# Side-chain swaps in a minibinder against dethiobiotin synthetase BioD

The target was the ATP-dependent dethiobiotin synthetase BioD from Rhodospirillales, an enzyme of biotin synthesis. Its site was a largely nonpolar patch of helix, strand and loop residues, bordered by polar and charged side chains.

Target sequence: MVSYFITSTGTDIGKTYVTAGILRAARRGRKAASAIKPLLTGFSLDNATHSDSAVLLAAMGKAVSRQNIETISPWRFSAPLSPDMAAAREGRRVDFALLTRFCQVAINAAPGTLLIEGVGGVAVPLDESRLVSDWISALRIPAILVAGTYLGTISHTINAVDFLAFRGITVAAVVLSESETPAASLEETAATLRRFIKPPIHMIPRGHNEQPFQDLAGSLLDLTYAGPS

Starting binder, 84 residues: MDPKEMTDEEVLENPFIWQLILFPVLLKFFEEQEANGAKSIDVRKVHDKMYDLLRKDYPKMSKDVSKEIIERVLYEIFGPNPLN

Predicted structure:
């Protein structure tokens, strides 16, 4: 089976929404899939039940508790900043080797597909010298790039795809998560992107329709039957 | 499956869950040792802290299985891994 790194063009684009949707679809289809979100910023006990990790736990059918959040999110920082700055505000630092080892152990031990949700976009600093893209590269797993439909997304998405490719990272899919205030339709955005990028594009409309997540999960979790790319 | 309700057999059949549960103990220990200027991790002290957690929070797990699952987790983490 294949594990995936869930990254995005920026902050609050829809990484957790997409990851949770994949997890719900896997549970419905009785496929083994799980997720971790190793680095949380903007986290406190006061907002724990609204955290990205709480959403992921709920999507996996697990209790949302402090212990379960800590289990899937060992690095938690209060400031809503990039991890390097958030850690520094607490007199801490993100140890890149330990972060990478945590994820490698989780990938190797997972009973099925593991989804690793990143923080911010592809170029967010983790420490003095390393970005999210360095984290993905060290894990040697394909990325899923979450993008939106807001004004400017096409340039950001092309840049992110090219940046990841330049770093030798396979982009298994681009997932367009419809923005709250879209500049263009999902269909128009996807059609434009298809002229400039090669990875498959999946569209996730806003709303409560689970079918797009079932289609996406089928593509990602059932690679043995996947058609021509 | 609730980790607090697992039988000894279920514990040993599910190393992924226990790797995730026990890793925060290692992280906290590593951060404390680094803050005190230590350049390496005393794996026996990590083992003892993991054991104390399991006895406190997972008392249904037998002592022998507690030791076994910790040893399996530590071998996965500390093989040729440069945690220093």
């Amino acid at each position: 089976m294949v594990s995936y790194f869930i990254t995005s063009t920026g902050t609050d684009i829809g990484k957790t929404y997409v990851t949770a949707g994949i997890l719900r679809a896997a549970r419905r289809g009785r496929k083994a899939a799980s997720a971790i979100k190793p680095l949380l910023t903007g986290f406190s006990l006061d907002n724990a039940t609204h955290s990205d990790s709480a959403v992921l736990l709920a999507a996996m059918g697990k209790a949302v508790s402090r212990q379960n959040i800590e289990t899937i999110s060992p690095w938690r920082f209060s400031a809503p900043l990039s991890p390097d700055m958030a850690a520094a505000r607490e007199g801490r630092r993100v140890d890149f080797a330990l972060l990478t080892r945590f994820c490698q152990v989780a990938i190797n031990a997972a009973p099925g597909t593991l989804l690793i949700e990143g923080v911010g976009g592809v170029a967010v600093p983790l420490d003095e010298s390393r970005l999210v893209s360095d984290w993905i590269s060290a894990l040697r797993i394909p990325a899923i790039l979450v993008a939106g439909t807001y004004l400017g997304t096409i340039s950001h998405t092309i840049n992110a795809v090219d940046f990841l490719a330049f770093r030798g990272i396979t982009v298994a899919a681009v997932v367009l998560s419809e923005s709250e205030t879209p500049a263009a339709s999902l269909e128009e955005t996807a059609a434009t992107l298809r002229r400039f990028i090669k990875p498959p594009i999946h569209m996730i409309p806003r709303g409560h329709n689970e079918q797009p997540f079932q289609d996406l999960a089928g593509s990602l979790l059932d690679l043995t039957y996947a058609g021509p790319s | 499956m609730d980790p607090k309700e697992m039988t000894d057999e279920e514990v040993l059949e599910n190393p992924f869950i226990w790797q995730l549960i026990l890793f925060p103990v290692l992280l906290k220990f590593f951060e404390e040792q680094e803050a005190n200027g230590a350049k390496s991790i005393d794996v026996r002290k990590v083992h003892d802290k993991m054991y104390d957690l399991l006895r406190k929070d997972y008392p249904k797990m037998s002592k022998d299985v507690s030791k076994e699952i910790i040893e399996r987790v530590l071998y996965e983490i500390f093989g040729p891994n440069p945690l220093n």

Helix 2 of the binder supplied most of the starting interface, with nonpolar packing from F16, L20, F23, L27 and F30 and salt bridges from E31 and E34. Binder Q19 in the same helix, Y58 in a loop, and E76 and I77 in helix 4 also met the target.

All structures and effects described here are a model's predictions, unverified by experiment. Each variant was made from the baseline, meaning the best design up to that point.

## Variant 1: F16L, L20S and L27Y

The binder bearing F16L, L20S and L27Y was predicted to fall far short of the baseline. Binder F16 had rested on target A106, A109, A110 and P111, L20 on target I36, T71 and F102, and L27 on target P74 and W75. The variant could not be placed reliably. Shrinking two of these side chains and enlarging the third probably spoiled the fit of helix 2.

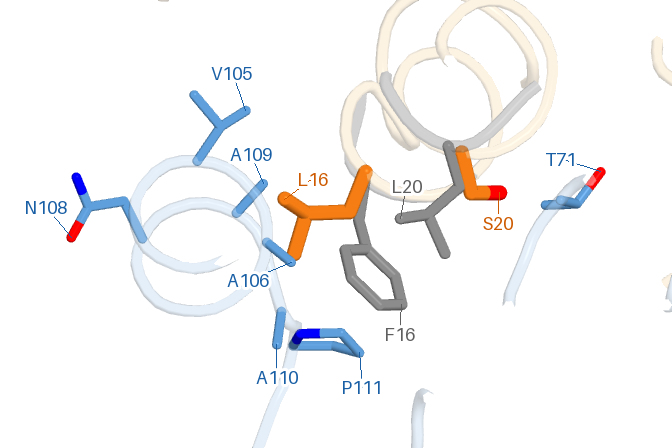
F16L and L20S, overlaid on the baseline pose near target T71, A106 and P111, with old side chains gray, new ones orange and target residues blue. Here and below, any dashes link polar atoms that lie close in one sampled model; only those that persist from model to model count as bonds in the text.

## Variant 2: I21L, P24K and L27F

For I21L, P24K and L27F, the computed verdict was a large loss. In binder helix 2, I21 and P24 had only grazed target T71 and E70, respectively, while L27 lay against target P74 and W75. No dependable complex emerged. Removing proline may have reshaped the helix, or phenylalanine may have crowded the space that leucine filled.

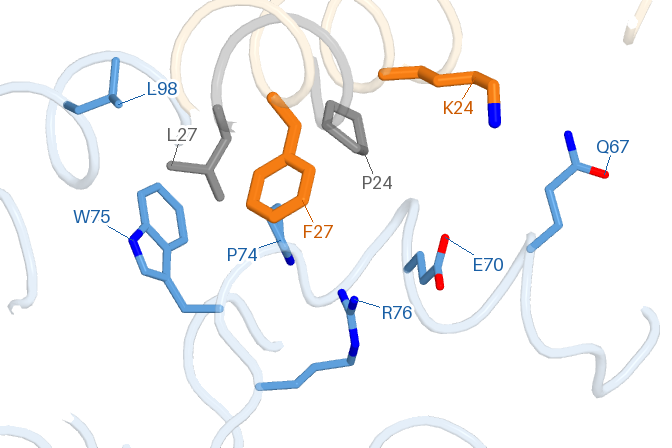
L27F and P24K, overlaid on the baseline pose beside target E70, P74 and W75.

## Variant 3: Q19V, L20D and D57T

The modelled effect of Q19V, L20D and D57T was strongly unfavorable for binding. Binder Q19 had leaned on target V105, and D57 in helix 3 had brushed target Q67. The new binding mode was uncertain. L20D seemed the likeliest cause, since a carboxylate against target I36 and F102 would shed water without gaining a charged partner.

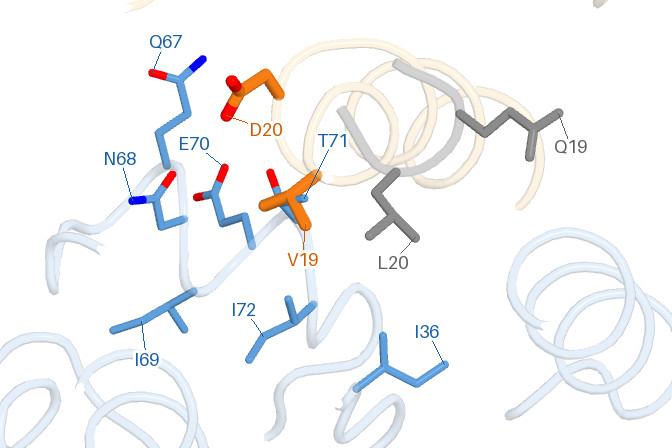
L20D and Q19V, superposed on the baseline pose with target I36, E70 and T71.

## Variant 4: L20T, E31W and E76T

The binder with L20T, E31W and E76T was expected to bind far less avidly than the baseline. Threonine offered less nonpolar surface than binder L20, and tryptophan could not replace the salt bridge from binder E31 to target R92. Binder E76 had contacted target R101 and V105. With three swaps and no trustworthy pose, the loss could not be apportioned.

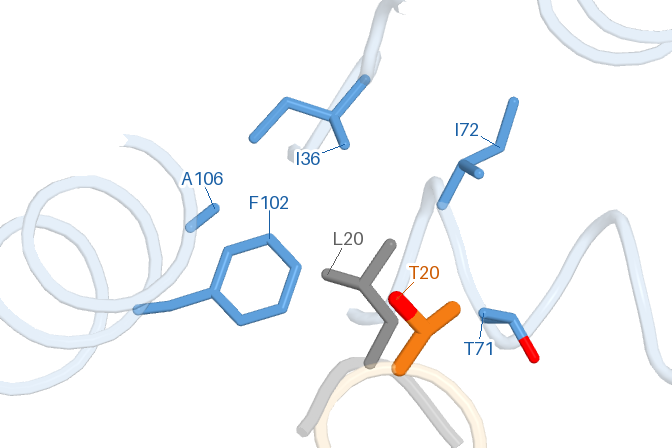
L20T, superposed on the baseline pose among target I36, T71 and F102.

## Variant 5: L27E

L27E alone sharply reduced predicted binding relative to the baseline. The binder's leucine had covered the rings of target P74 and W75, and with glutamate there the model found no convincing arrangement. This single swap suggested that the surface needed a nonpolar partner, which can be buried without the cost of stripping water from a charge.

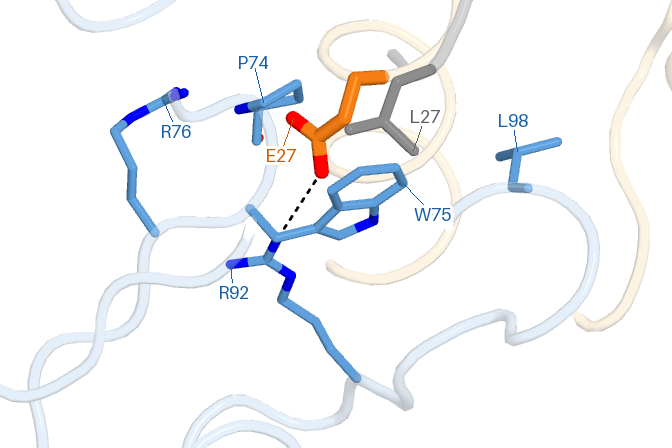
L27E with target P74, W75, R76 and R92.

## Variant 6: I21V, F30E and Y58F

The binder bearing I21V, F30E and Y58F underperformed the baseline by a wide margin in the model. Binder F30 had lain against target D95 and L98, and binder Y58 had hydrogen-bonded to target Q67, whereas I21 was peripheral. The new contacts were unresolved. Glutamate may have repelled target D95, and phenylalanine lacked the hydrogen-bonding hydroxyl of tyrosine.

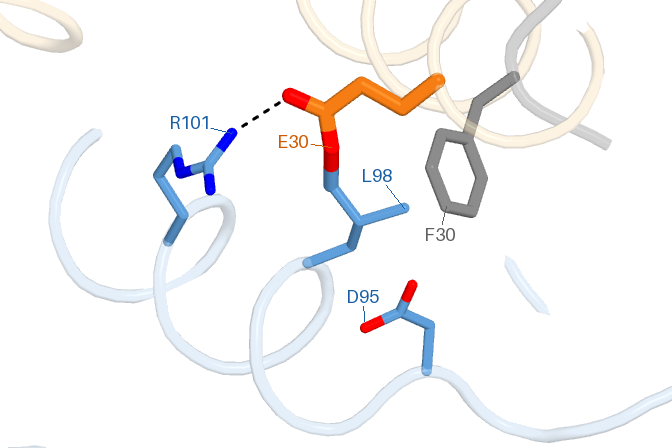
F30E beside target D95, L98 and R101.

## Variant 7: E31T, I77D and N81Y

The predicted verdict on E31T, I77D and N81Y was a heavy loss. Binder E31 had paired with target R92, I77 had made a backbone hydrogen bond to target R101, and loop residue N81 had no lasting contact. The variant's placement was doubtful. Removing the ion pair and adding a charge to helix 4 were both plausible costs.

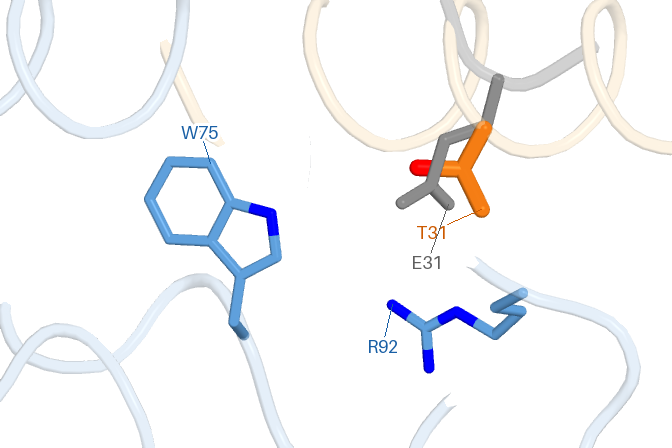
E31T next to target W75 and R92.

## Variant 8: F16S, E34Y and I77W

Together, F16S, E34Y and I77W were computed to be highly unfavorable for binding. Serine was too small to span target A106, A109, A110 and P111 as binder F16 had, and E34Y removed the charge that had paired with target R93. I77W added bulk near target R101. No clear geometry was obtained, and any of these changes could have contributed.

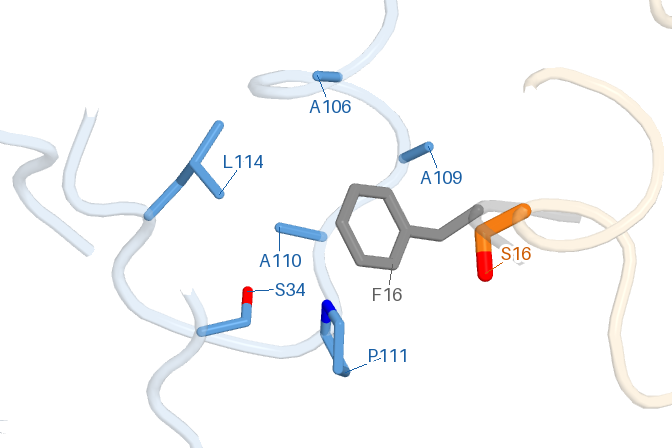
F16S with target S34, A106, P111 and L114.

## Variant 9: L27F, Y58Q and L83F

With L27F, Y58Q and L83F, the binder was expected to hold the target much less tightly than the baseline did. Binder L83, in a loop, had made no persistent contact, so suspicion fell on the other swaps. Phenylalanine may have fitted poorly against target P74 and W75, or the shorter glutamine may have missed target Q67. The complex was too uncertain to tell.

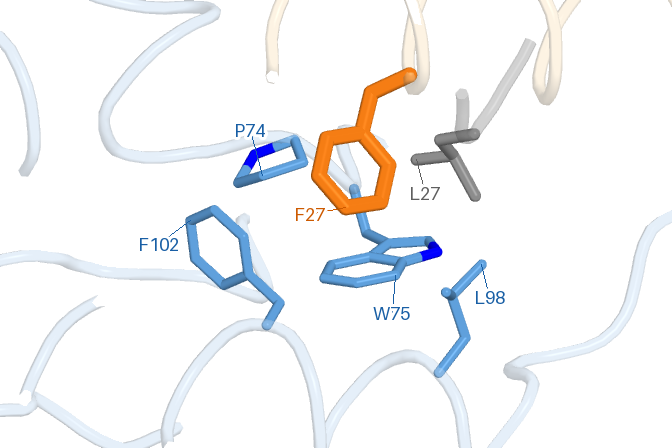
L27F among target P74, W75, L98 and F102.

## Variant 10: L27K

Relative to the baseline, L27K greatly reduced modelled binding. Binder L27 had nestled against target P74 and W75, and lysine, like glutamate earlier, left no credible pose. Because both signs of charge fared badly, the likely problem was the replacement of a well-fitted hydrocarbon by a charged group of any kind.

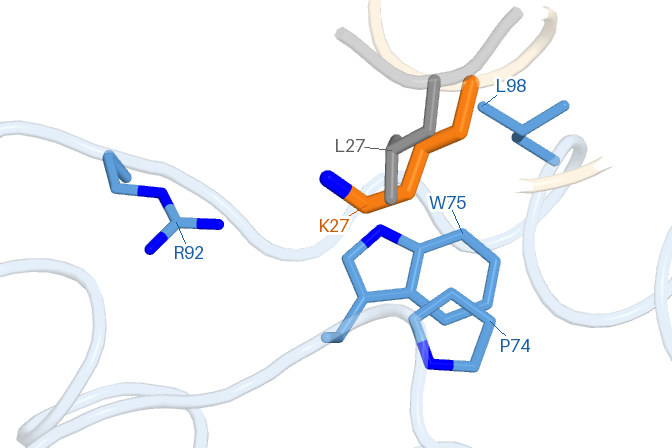
L27K near target P74, W75 and R92.

## Variant 11: F30I

The binder bearing F30I was predicted to far outperform the baseline, and it became the new baseline. Phenylalanine had touched target D95 and L98, whereas isoleucine kept only L98. Elsewhere, binder Q19 gained packing against target A106 and binder P24 against target E70, although binder E34 came near the like-charged target D95. The smaller, still nonpolar side chain may have let helix 2 settle more closely along the site.

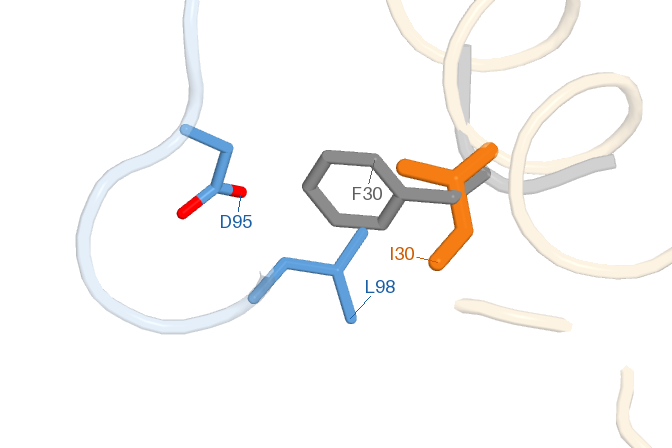
F30I beside target D95 and L98.

## Variant 12: L20Q, P24H and D57H

For L20Q, P24H and D57H, the modelled verdict was a large loss against the F30I baseline. Binder P24 had by now rested on target E70, while D57 still only skimmed target Q67. The variant had no well-defined position. A polar amide facing target I36 and F102 was a likely liability, though replacing the proline could also have disturbed the helix.

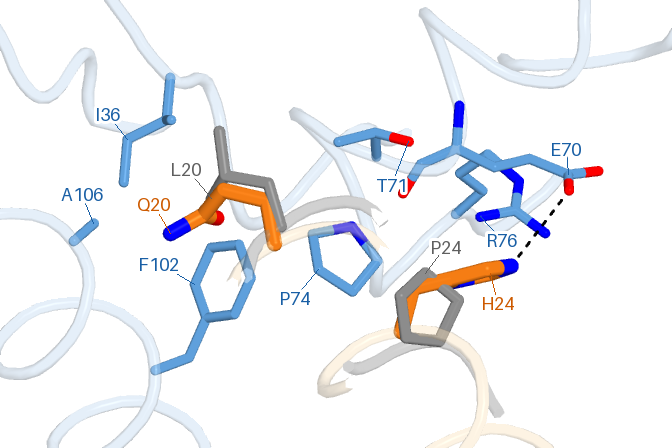
L20Q and P24H with target I36, E70, T71 and F102.

## Variant 13: P24T, Y58Q and E76W

The predicted effect of P24T, Y58Q and E76W was very unfavorable for binding. These binder positions had supplied packing against target E70, a hydrogen bond to target Q67 and packing against target V105, respectively. Altering three separate supports may have unseated the binder, but no reliable structure showed which mattered.

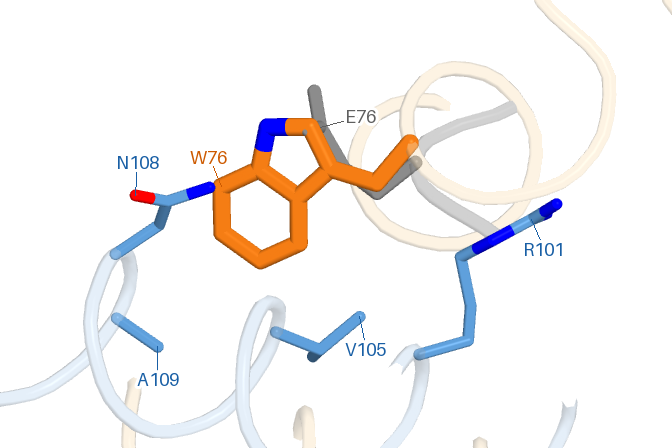
E76W near target R101, V105, N108 and A109.

## Variant 14: Q19F

The binder with Q19F was expected to bind far more avidly than the baseline, and the swap was carried forward with F30I. Binder Q19 had lain against target F102, V105 and A106 and hydrogen-bonded to the F102 backbone. Phenylalanine kept all three neighbors but gave up that bond, and the backbone bond from binder I77 to target R101 also disappeared. An aromatic ring over this nonpolar stretch of target helix apparently outweighed both losses.

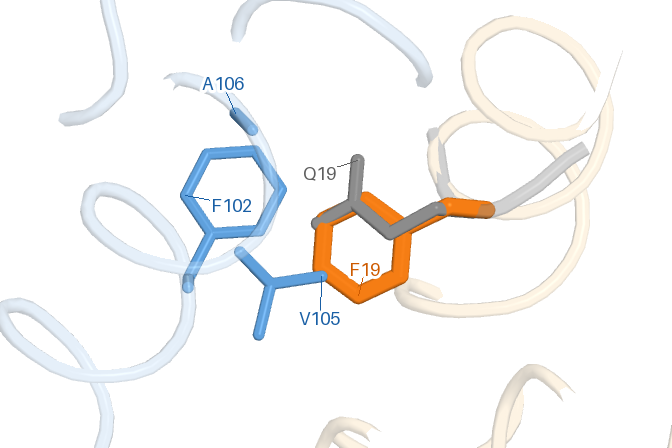
Q19F against target F102, V105 and A106.

## Variant 15: F29E, S40K and Y75R

F29E, S40K and Y75R improved predicted binding relative to the baseline, and all three were kept. These binder positions, in helix 2, a loop and helix 4, had no stable target contact before or after, so direct contacts did not explain the gain. Elsewhere, binder E76 acquired a salt bridge with target R101, and binder I77 came to rest on target L98. A small shift of helix 4 was a possible cause, but no individual swap could be credited.

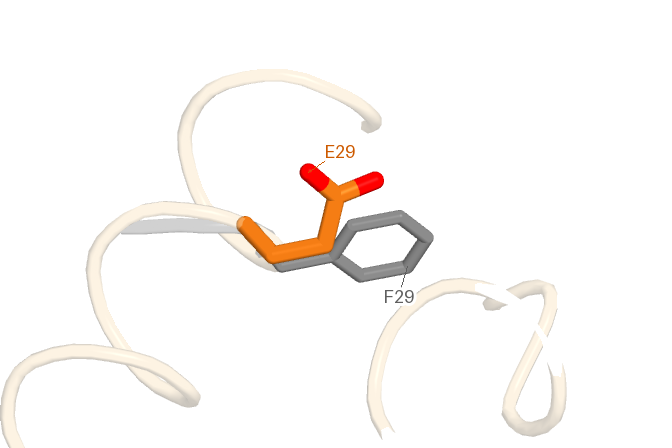
F29E on the binder, with no target residue near enough to be drawn.

## Variant 16: F16D, L20D and F23H

The binder bearing F16D, L20D and F23H was computed to perform far below the baseline. Binder F16 had reached target S34 and L114 as well as its original partners, L20 had covered target I36, T71 and F102, and F23 had spanned target P74, W75, L98 and F102. The variant could not be positioned with confidence. Two carboxylates and a polar ring probably dismantled the hydrophobic center of the interface.

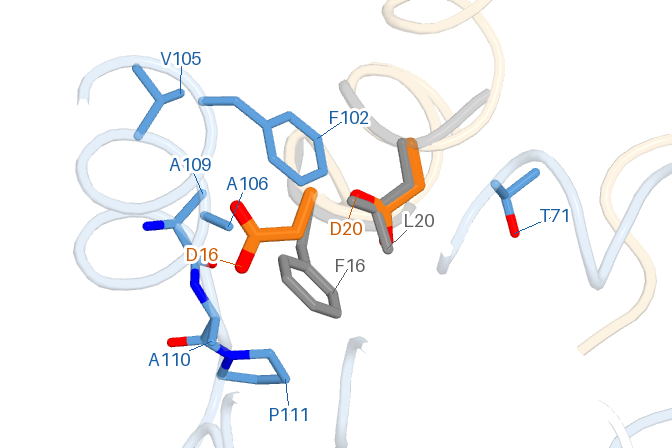
F16D and L20D, overlaid on the baseline pose near target T71, F102, A106 and P111.

## The best design and what the site favored

The best design was variant 15, which carried Q19F, F29E, F30I, S40K and Y75R. It was predicted to bind far better than the start, with a confidently modelled interface.

Final binder: MDPKEMTDEEVLENPFIWFLILFPVLLKEIEEQEANGAKKIDVRKVHDKMYDLLRKDYPKMSKDVSKEIIERVLREIFGPNPLN

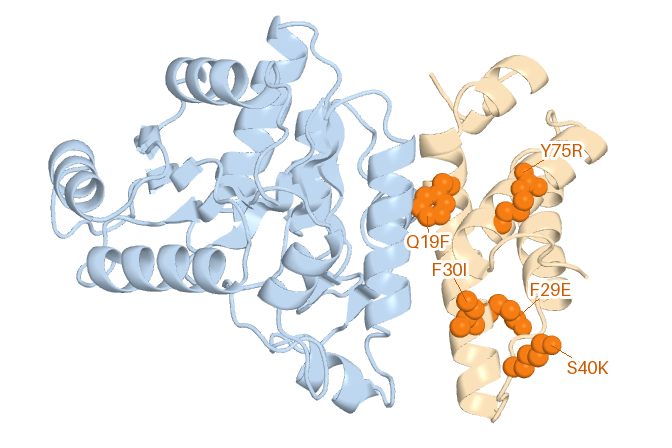
The whole final complex, with the target pale blue, the binder pale orange and side chains that differ from the start as orange spheres.

The predictions favored a continuous nonpolar face on binder helix 2. Phenylalanines at 16, 19 and 23 lay along the target helix running from L98 to A109 and its neighbors, leucine at 20 met target I36, T71 and F102, and leucine at 27 met target P74 and W75. Single swaps gave the firmest evidence, favoring phenylalanine over glutamine at 19, leucine over either charge at 27, and isoleucine over phenylalanine at 30. Useful bulk therefore depended on position.

Around this face, the favored design retained salt bridges from binder E31 and E76 to target R92 and R101, respectively, a hydrogen bond from binder Y58 to target Q67, and packing of binder I77 against target L98. These positions, like 16, 20 and 23, were changed only in combination, so their individual worth remained uncertain. The predictions disfavored combinations that stripped away these flanking contacts, brought an aromatic ring to 27 or removed the proline at 24, and most consistently those that put charged or small polar side chains on the nonpolar face.